A protein surface that mixes exposed aromatic rings with charged and polar groups poses a particular chemical problem: a binder must cover the rings without depriving their polar neighbours of hydrogen-bonding partners. The site considered here, on a prenyltransferase from Pseudomonadota, was such a surface, formed largely by loops.

The target sequence was: MHISKKSNSKSIFDKEIYLNFAKYILSCQDKEGGIRWEPDSKLDPWDHIEAAMGLDVLGFEAESKNAYNWLRTYQESDGSWPSLFHSAEINNLKETNFSSYIAVGMWHHFKNFNDKDFLNEFWPVLDAAIEFTLSAQSRHGDFFWAKDSKNWLDDSLKTGCSSIYMSLLCYKKIAKEIDKQDRVSDSQINNLRDCLKNKPLRFDRNWDSKERYSMDWYYPILSGVFSKSESIEIIRDKWDEFVVEGLGCKCVKEEPWVTAAESAELVLALTKIGLNNEAEKILQDTFNLIDDDGLLWTGYVFKDKKFWPVEKPSWTMGAAILAGNSINEFTPSGNFFKF

The starting design, a minibinder of 94 residues, was: MVRRIRIEDWGEFYNYGWLNIYFHIEVTDPRGEKSLAHMIVPADAADKPDEEVLERVLKYAEKHDWSYEEALMLFEELKKALREYKRERRRRRR

All structures and changes in binding described here were computed rather than measured. Each variant was built on and compared with the best design so far, termed the reference.

The first variant combined N15V in strand 1 of the binder with L36A in strand 3. N15 had formed a hydrogen bond to target K210, and L36 had rested against target N151. The prediction for the pair was that binding stayed flat, and neither substitution was kept. V15 only grazed target L157 and K210, while A36 had no consistent partner. Elsewhere, binder Y14 gained a hydrogen bond to target K42, but binder I40 lost contact with target W145, and binder K63 lost its bond to the target backbone at W207. Either the lost interactions were worth little, or gains and losses cancelled.

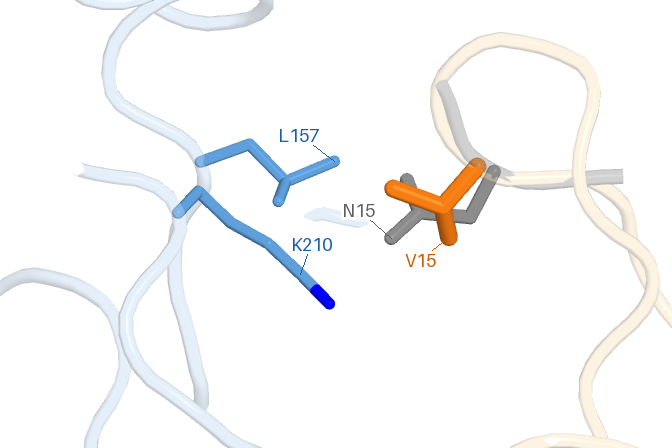
The N15V substitution beside target L157 and K210, with the old side chain in gray, the new one in orange and target residues in blue. The close-ups each come from a single predicted structure, whose polar contacts are dashed; the text follows the consensus of the predictions, so the two can differ.

In strand 2, H24D replaced a histidine that had lain against target K150. Introducing it was predicted to lower binding, and it was discarded. The variant could not be placed reliably on the target, so its contacts were unknown. One plausible cause was repulsion between the new carboxylate and nearby target D148.

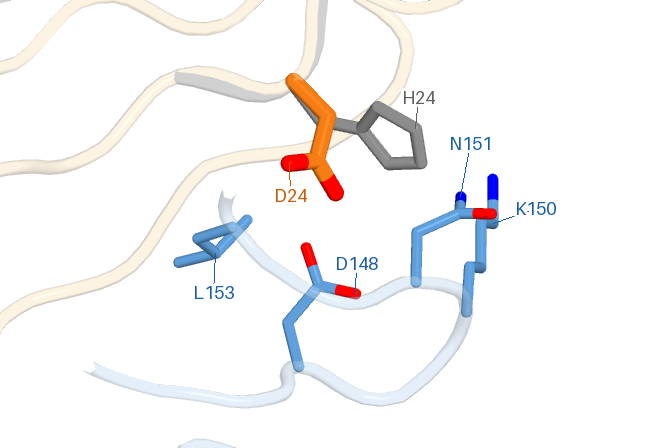
H24D superimposed on the earlier design's pose, with target D148, K150, N151 and L153.

I40V shortened a strand 3 side chain that had contacted target W145 and W207. The modelled complex bound more tightly than the reference, and this variant took its place. V40 retained the contact with W207, and its backbone formed a hydrogen bond with that of target N206. Binder N15 also gained contact with target L157, although binder K63 lost its bond to the W207 backbone. The smaller side chain, still β-branched and suited to a strand, probably let the main chain approach the target loop closely enough to pair with it.

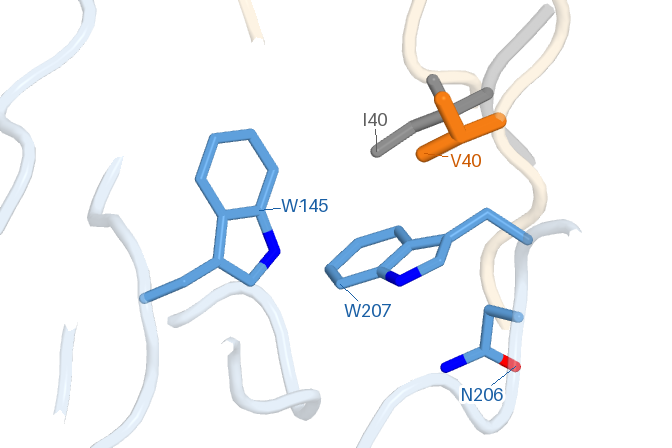
I40V with target W145, N206 and W207.

Y14H and Y16E were then made together. Y14, in strand 1, had lain against target K42 and L84. Y16, in the adjoining loop, had hydrogen-bonded to target T159 and D216 while nestling among T159, K210, Y213 and M215. When introduced into the binder, the pair severely impaired predicted binding and was rejected. No dependable bound structure emerged. Losing aromatic surface and placing a negative charge near target D216 could both have contributed, but their effects could not be separated.

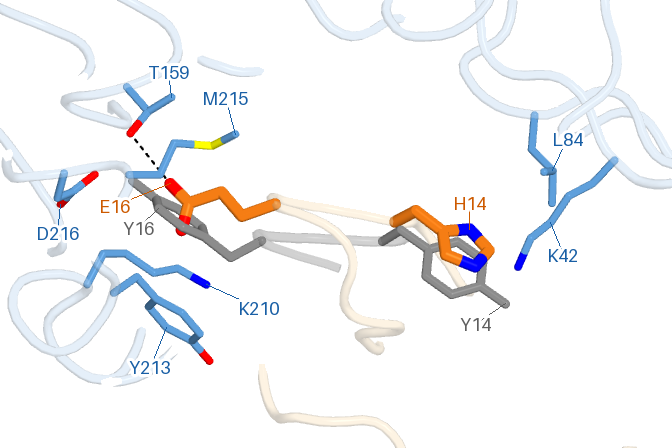
Y14H and Y16E with target K42, L84, T159, K210, Y213, M215 and D216.

In helix 2, K63P removed a lysine that had hydrogen-bonded to the backbone of target D204 and leaned on target R205. With proline introduced, the computed affinity held roughly steady, and the reference was unchanged. P63 made no lasting contact with the target. Binder N15 also lost its contact with target L157, and binder H64 its bond to the R205 backbone. Since even a residue that usually disturbs helices was tolerated, the lysine's interactions appeared to contribute little.

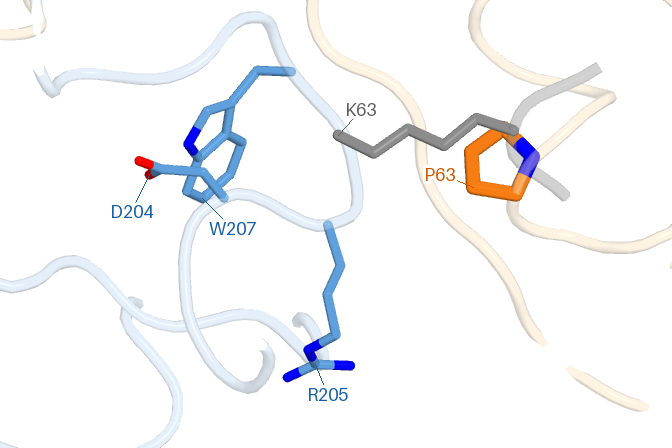
K63P with target D204, R205 and W207.

Another variant changed the same lysine, with its contacts to target D204 and R205, through K63L, and added Y22N in strand 2. Y22 had covered target L93, W145, D148 and L153. Here the prediction was that binding went sharply down, and the variant, which had no reliable placement on the target, was dropped. The earlier tolerance of proline at position 63 cast suspicion on Y22N, as a small amide could hardly cover the same patch as a ring, but neither substitution was tested alone.

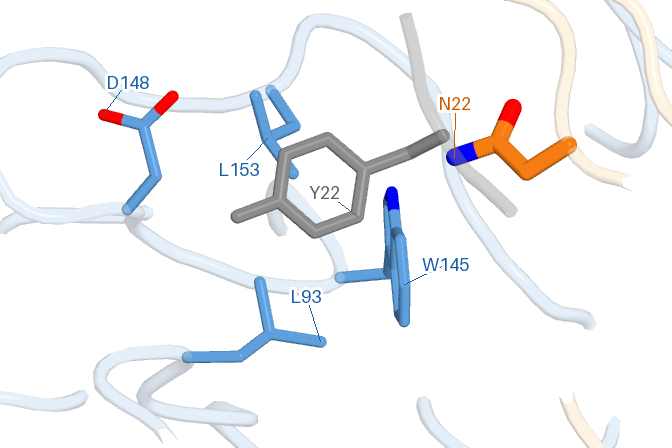
Y22N with target L93, W145, D148 and L153.

Y16Q altered only the loop tyrosine, which had bonded to target T159 and D216 and contacted K210, Y213 and M215. Introducing glutamine was predicted to leave binding essentially intact, and the reference kept its tyrosine. Q16 lost the hydrogen bonds but still lay against Y213 and M215. Binder Y14 gained contact with target W37 and binder K63 regained its bond to the target W207 backbone, while binder Y22 parted from target L153. A long, neutral side chain apparently preserved enough packing, perhaps helped by these adjustments.

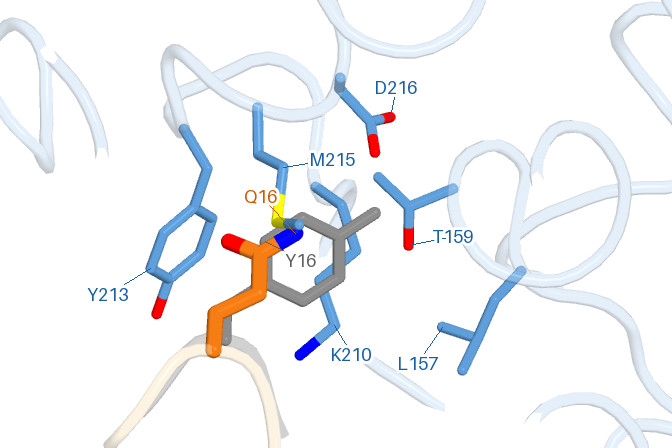
Y16Q with target L157, T159, K210, Y213, M215 and D216.

N15Q added a methylene group to the strand 1 amide that had touched target L157 and hydrogen-bonded to target K210. The resulting complex was computed to bind more tightly than the reference, and N15Q was carried forward alongside I40V. Q15 preserved these interactions and also lay against target W207 and K210. Its extra reach probably added packing without sacrificing the polar contact, which the valine tried earlier could not provide.

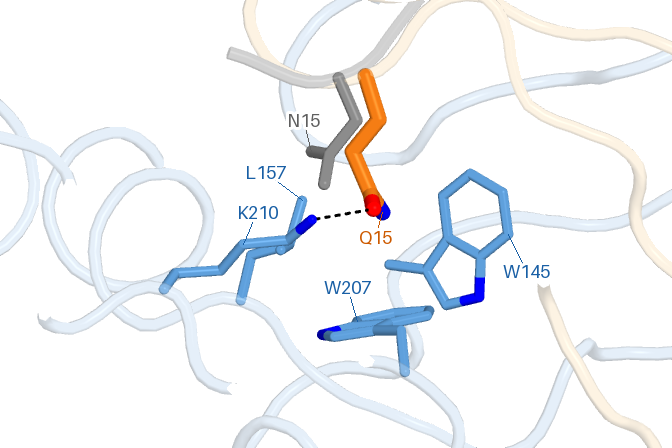
N15Q with target W145, L157, W207 and K210.

Y16H was next paired with Y60E. Binder Y16 had been surrounded by target L157, K210, Y213 and M215 and bonded to T159 and D216, whereas Y60, in helix 2, had only brushed target N206. Together the substitutions greatly impaired modelled binding, and both were abandoned. No trustworthy bound arrangement was obtained. Histidine may have fitted the tyrosine's site poorly, or glutamate may have been unfavorable beside a target loop bearing D204 and D208; the pairing left the question open.

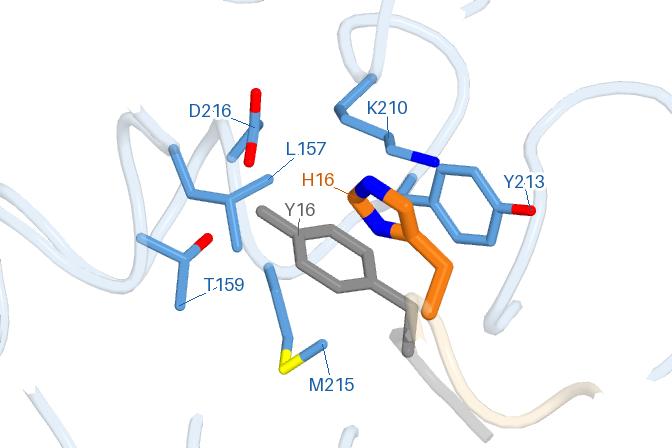
Y16H superimposed on the earlier design's pose, with target L157, T159, K210, Y213, M215 and D216.

Y16V, made alone, exchanged that same tyrosine, with its packing and its bonds to target T159 and D216, for a short, branched residue. With valine introduced, the predicted affinity fell, and the tyrosine stayed. V16 contacted only target K210. Because glutamine had also given up the hydrogen bonds without evident cost, the likelier explanation was that valine could not reach target Y213 and M215.

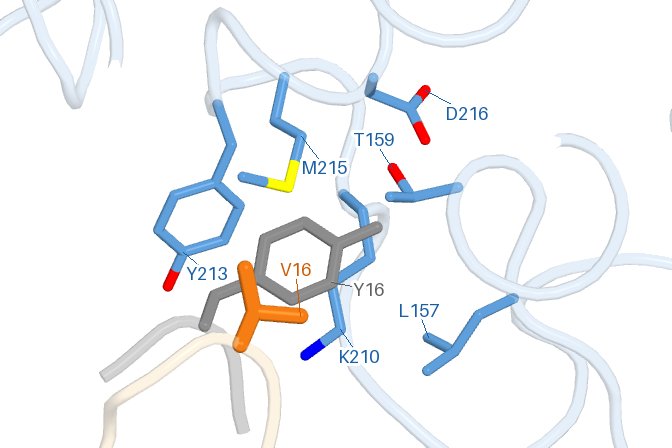
Y16V with target L157, T159, K210, Y213, M215 and D216.

H24N revisited the strand 2 histidine, which in the current reference hydrogen-bonded to target D148 and rested on target N151 and L153. The prediction was that binding went up, and the variant became the reference. N24 kept the bond to D148 but shed the packing. Meanwhile, binder E8 formed a salt bridge with target K150, and binder H38 a hydrogen bond with target W145. The contrast with H24D was instructive: asparagine and aspartate are nearly the same size, but the amide can donate a hydrogen bond to D148, whereas the carboxylate would repel it. A compact, neutral donor may also have allowed neighbouring residues to settle more favorably.

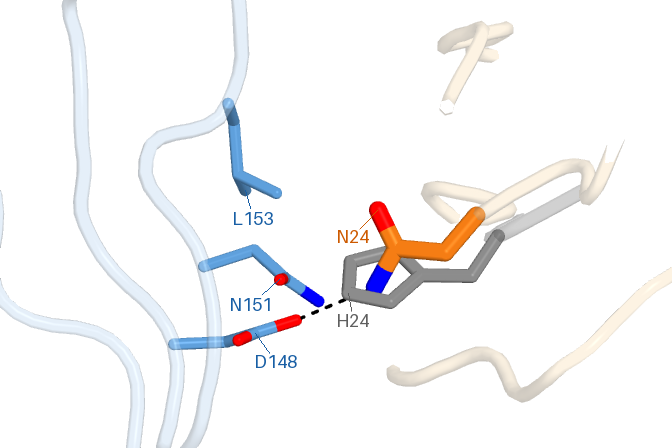
H24N with target D148, N151 and L153.

Y60L replaced the helix 2 tyrosine, which by then lay against target N206. Introducing leucine was predicted to lower binding substantially, and it was not retained. L60 still contacted N206, and a hydrogen bond to the backbone of target R205 passed from binder H64 to binder K63. These modest differences did not explain so large a loss. The ring may have supported the binder's own structure in this region.

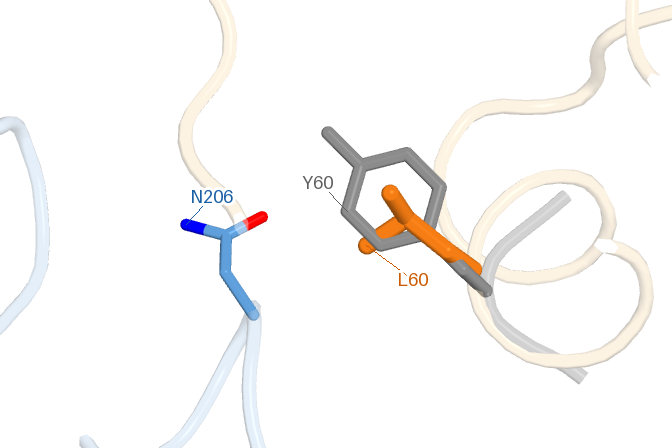
Y60L with target N206.

In strand 1, D9V removed a carboxylate that had sat near the like charge of target D148. The modelled complex bound less tightly than the reference, which therefore stood. V9 found no stable partner. Binder W10, Y14 and R56 gained contacts with target D148, I90 and D208, respectively, but the salt bridge from binder E8 to target K150 disappeared, as did the packing of binder Y22 on target L93 and D148. This rearrangement seemingly cost more than was gained by relieving the repulsion.

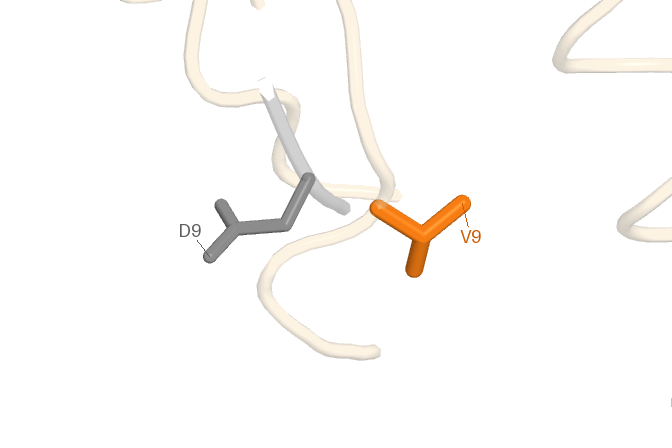
D9V, with the old binder superimposed on the new pose and no target residue near enough to be drawn.

D9N neutralized the same aspartate near target D148 while preserving its shape. This substitution had no appreciable effect on predicted binding and was not adopted. Binder N9 and Y22 both hydrogen-bonded to D148, and binder K63 gained a bond to the backbone of target R205. The new bonds brought no evident benefit, possibly because they merely replaced bonds to water. Taken with D9V, the result suggested that polarity mattered more than charge at this position.

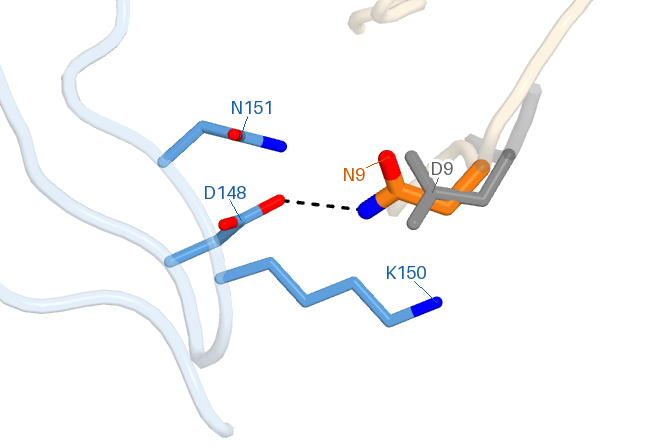
D9N with target D148, K150 and N151.

E12D in strand 1 was combined with M39Y in strand 3. E12 had made only glancing contact with target N91, as had M39 with target N206. With both introduced, the computed affinity rose, and both were kept. D12 just reached target I90, and Y39 remained at the margin of N206. Binder H38 gained contact with target D154, while binder Y22 lost contact with target D148. The contacts offered no clear explanation, and the gain, perhaps an indirect one, could not be assigned to either substitution.

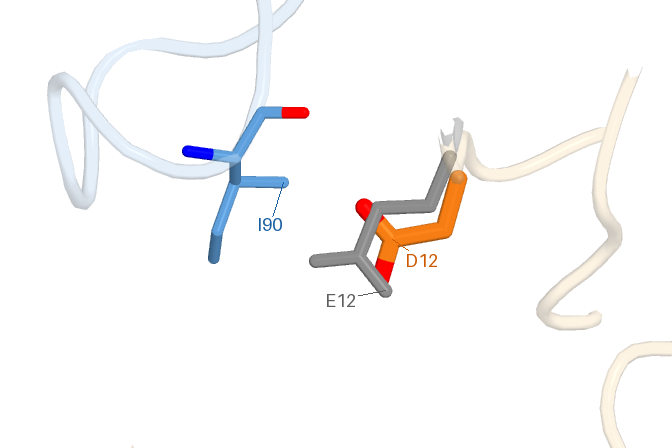
E12D with target I90.

This variant, carrying E12D, N15Q, H24N, M39Y and I40V, was the best design overall. Its interface was modelled with confidence, and it was predicted to bind far better than the starting design.

Its sequence was: MVRRIRIEDWGDFYQYGWLNIYFNIEVTDPRGEKSLAHYVVPADAADKPDEEVLERVLKYAEKHDWSYEEALMLFEELKKALREYKRERRRRRR

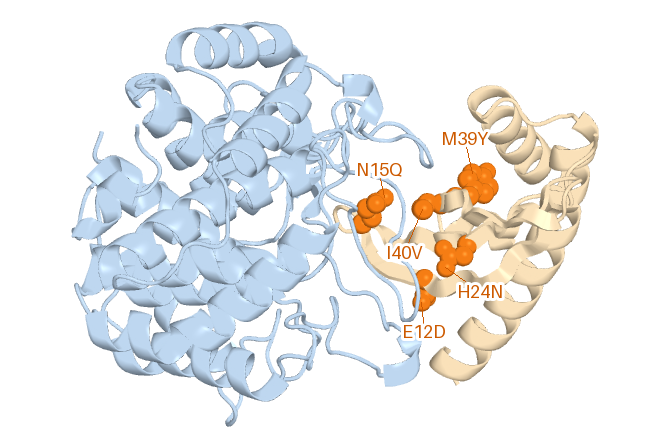
The whole final complex, with the target in pale blue, the binder in pale orange and side chains that differ from the start as orange spheres.

Overall, the predictions favored a binder with a broad aromatic face, refined mostly by conservative substitutions. Binder F13 covered target L93 and W145, W18 met target Y213, W257 and W308, and H38 lay among target W145, L153, D154 and N206, although these binder positions were never varied. Tyrosine appeared worth keeping at positions 14 and 22, on the evidence of paired substitutions only, and more clearly at position 60, where leucine alone was very costly. Position 16 favored a side chain able to reach target Y213 and M215, with tyrosine and glutamine both serving.

Around this face, the predictions favored glutamine at position 15 to span target L157, W207 and K210, a small neutral hydrogen-bond donor at position 24 facing target D148, and valine at position 40, where the backbone paired with target N206. Binder D12 and Y39 were supported only as a pair, position 9 accepted either aspartate or asparagine, and the lysine at position 63 was dispensable. The changes they disfavored were a negative charge at position 24, a short hydrophobic residue at position 9 or 16, and loss of the ring at position 60, however modest its visible contact with the target.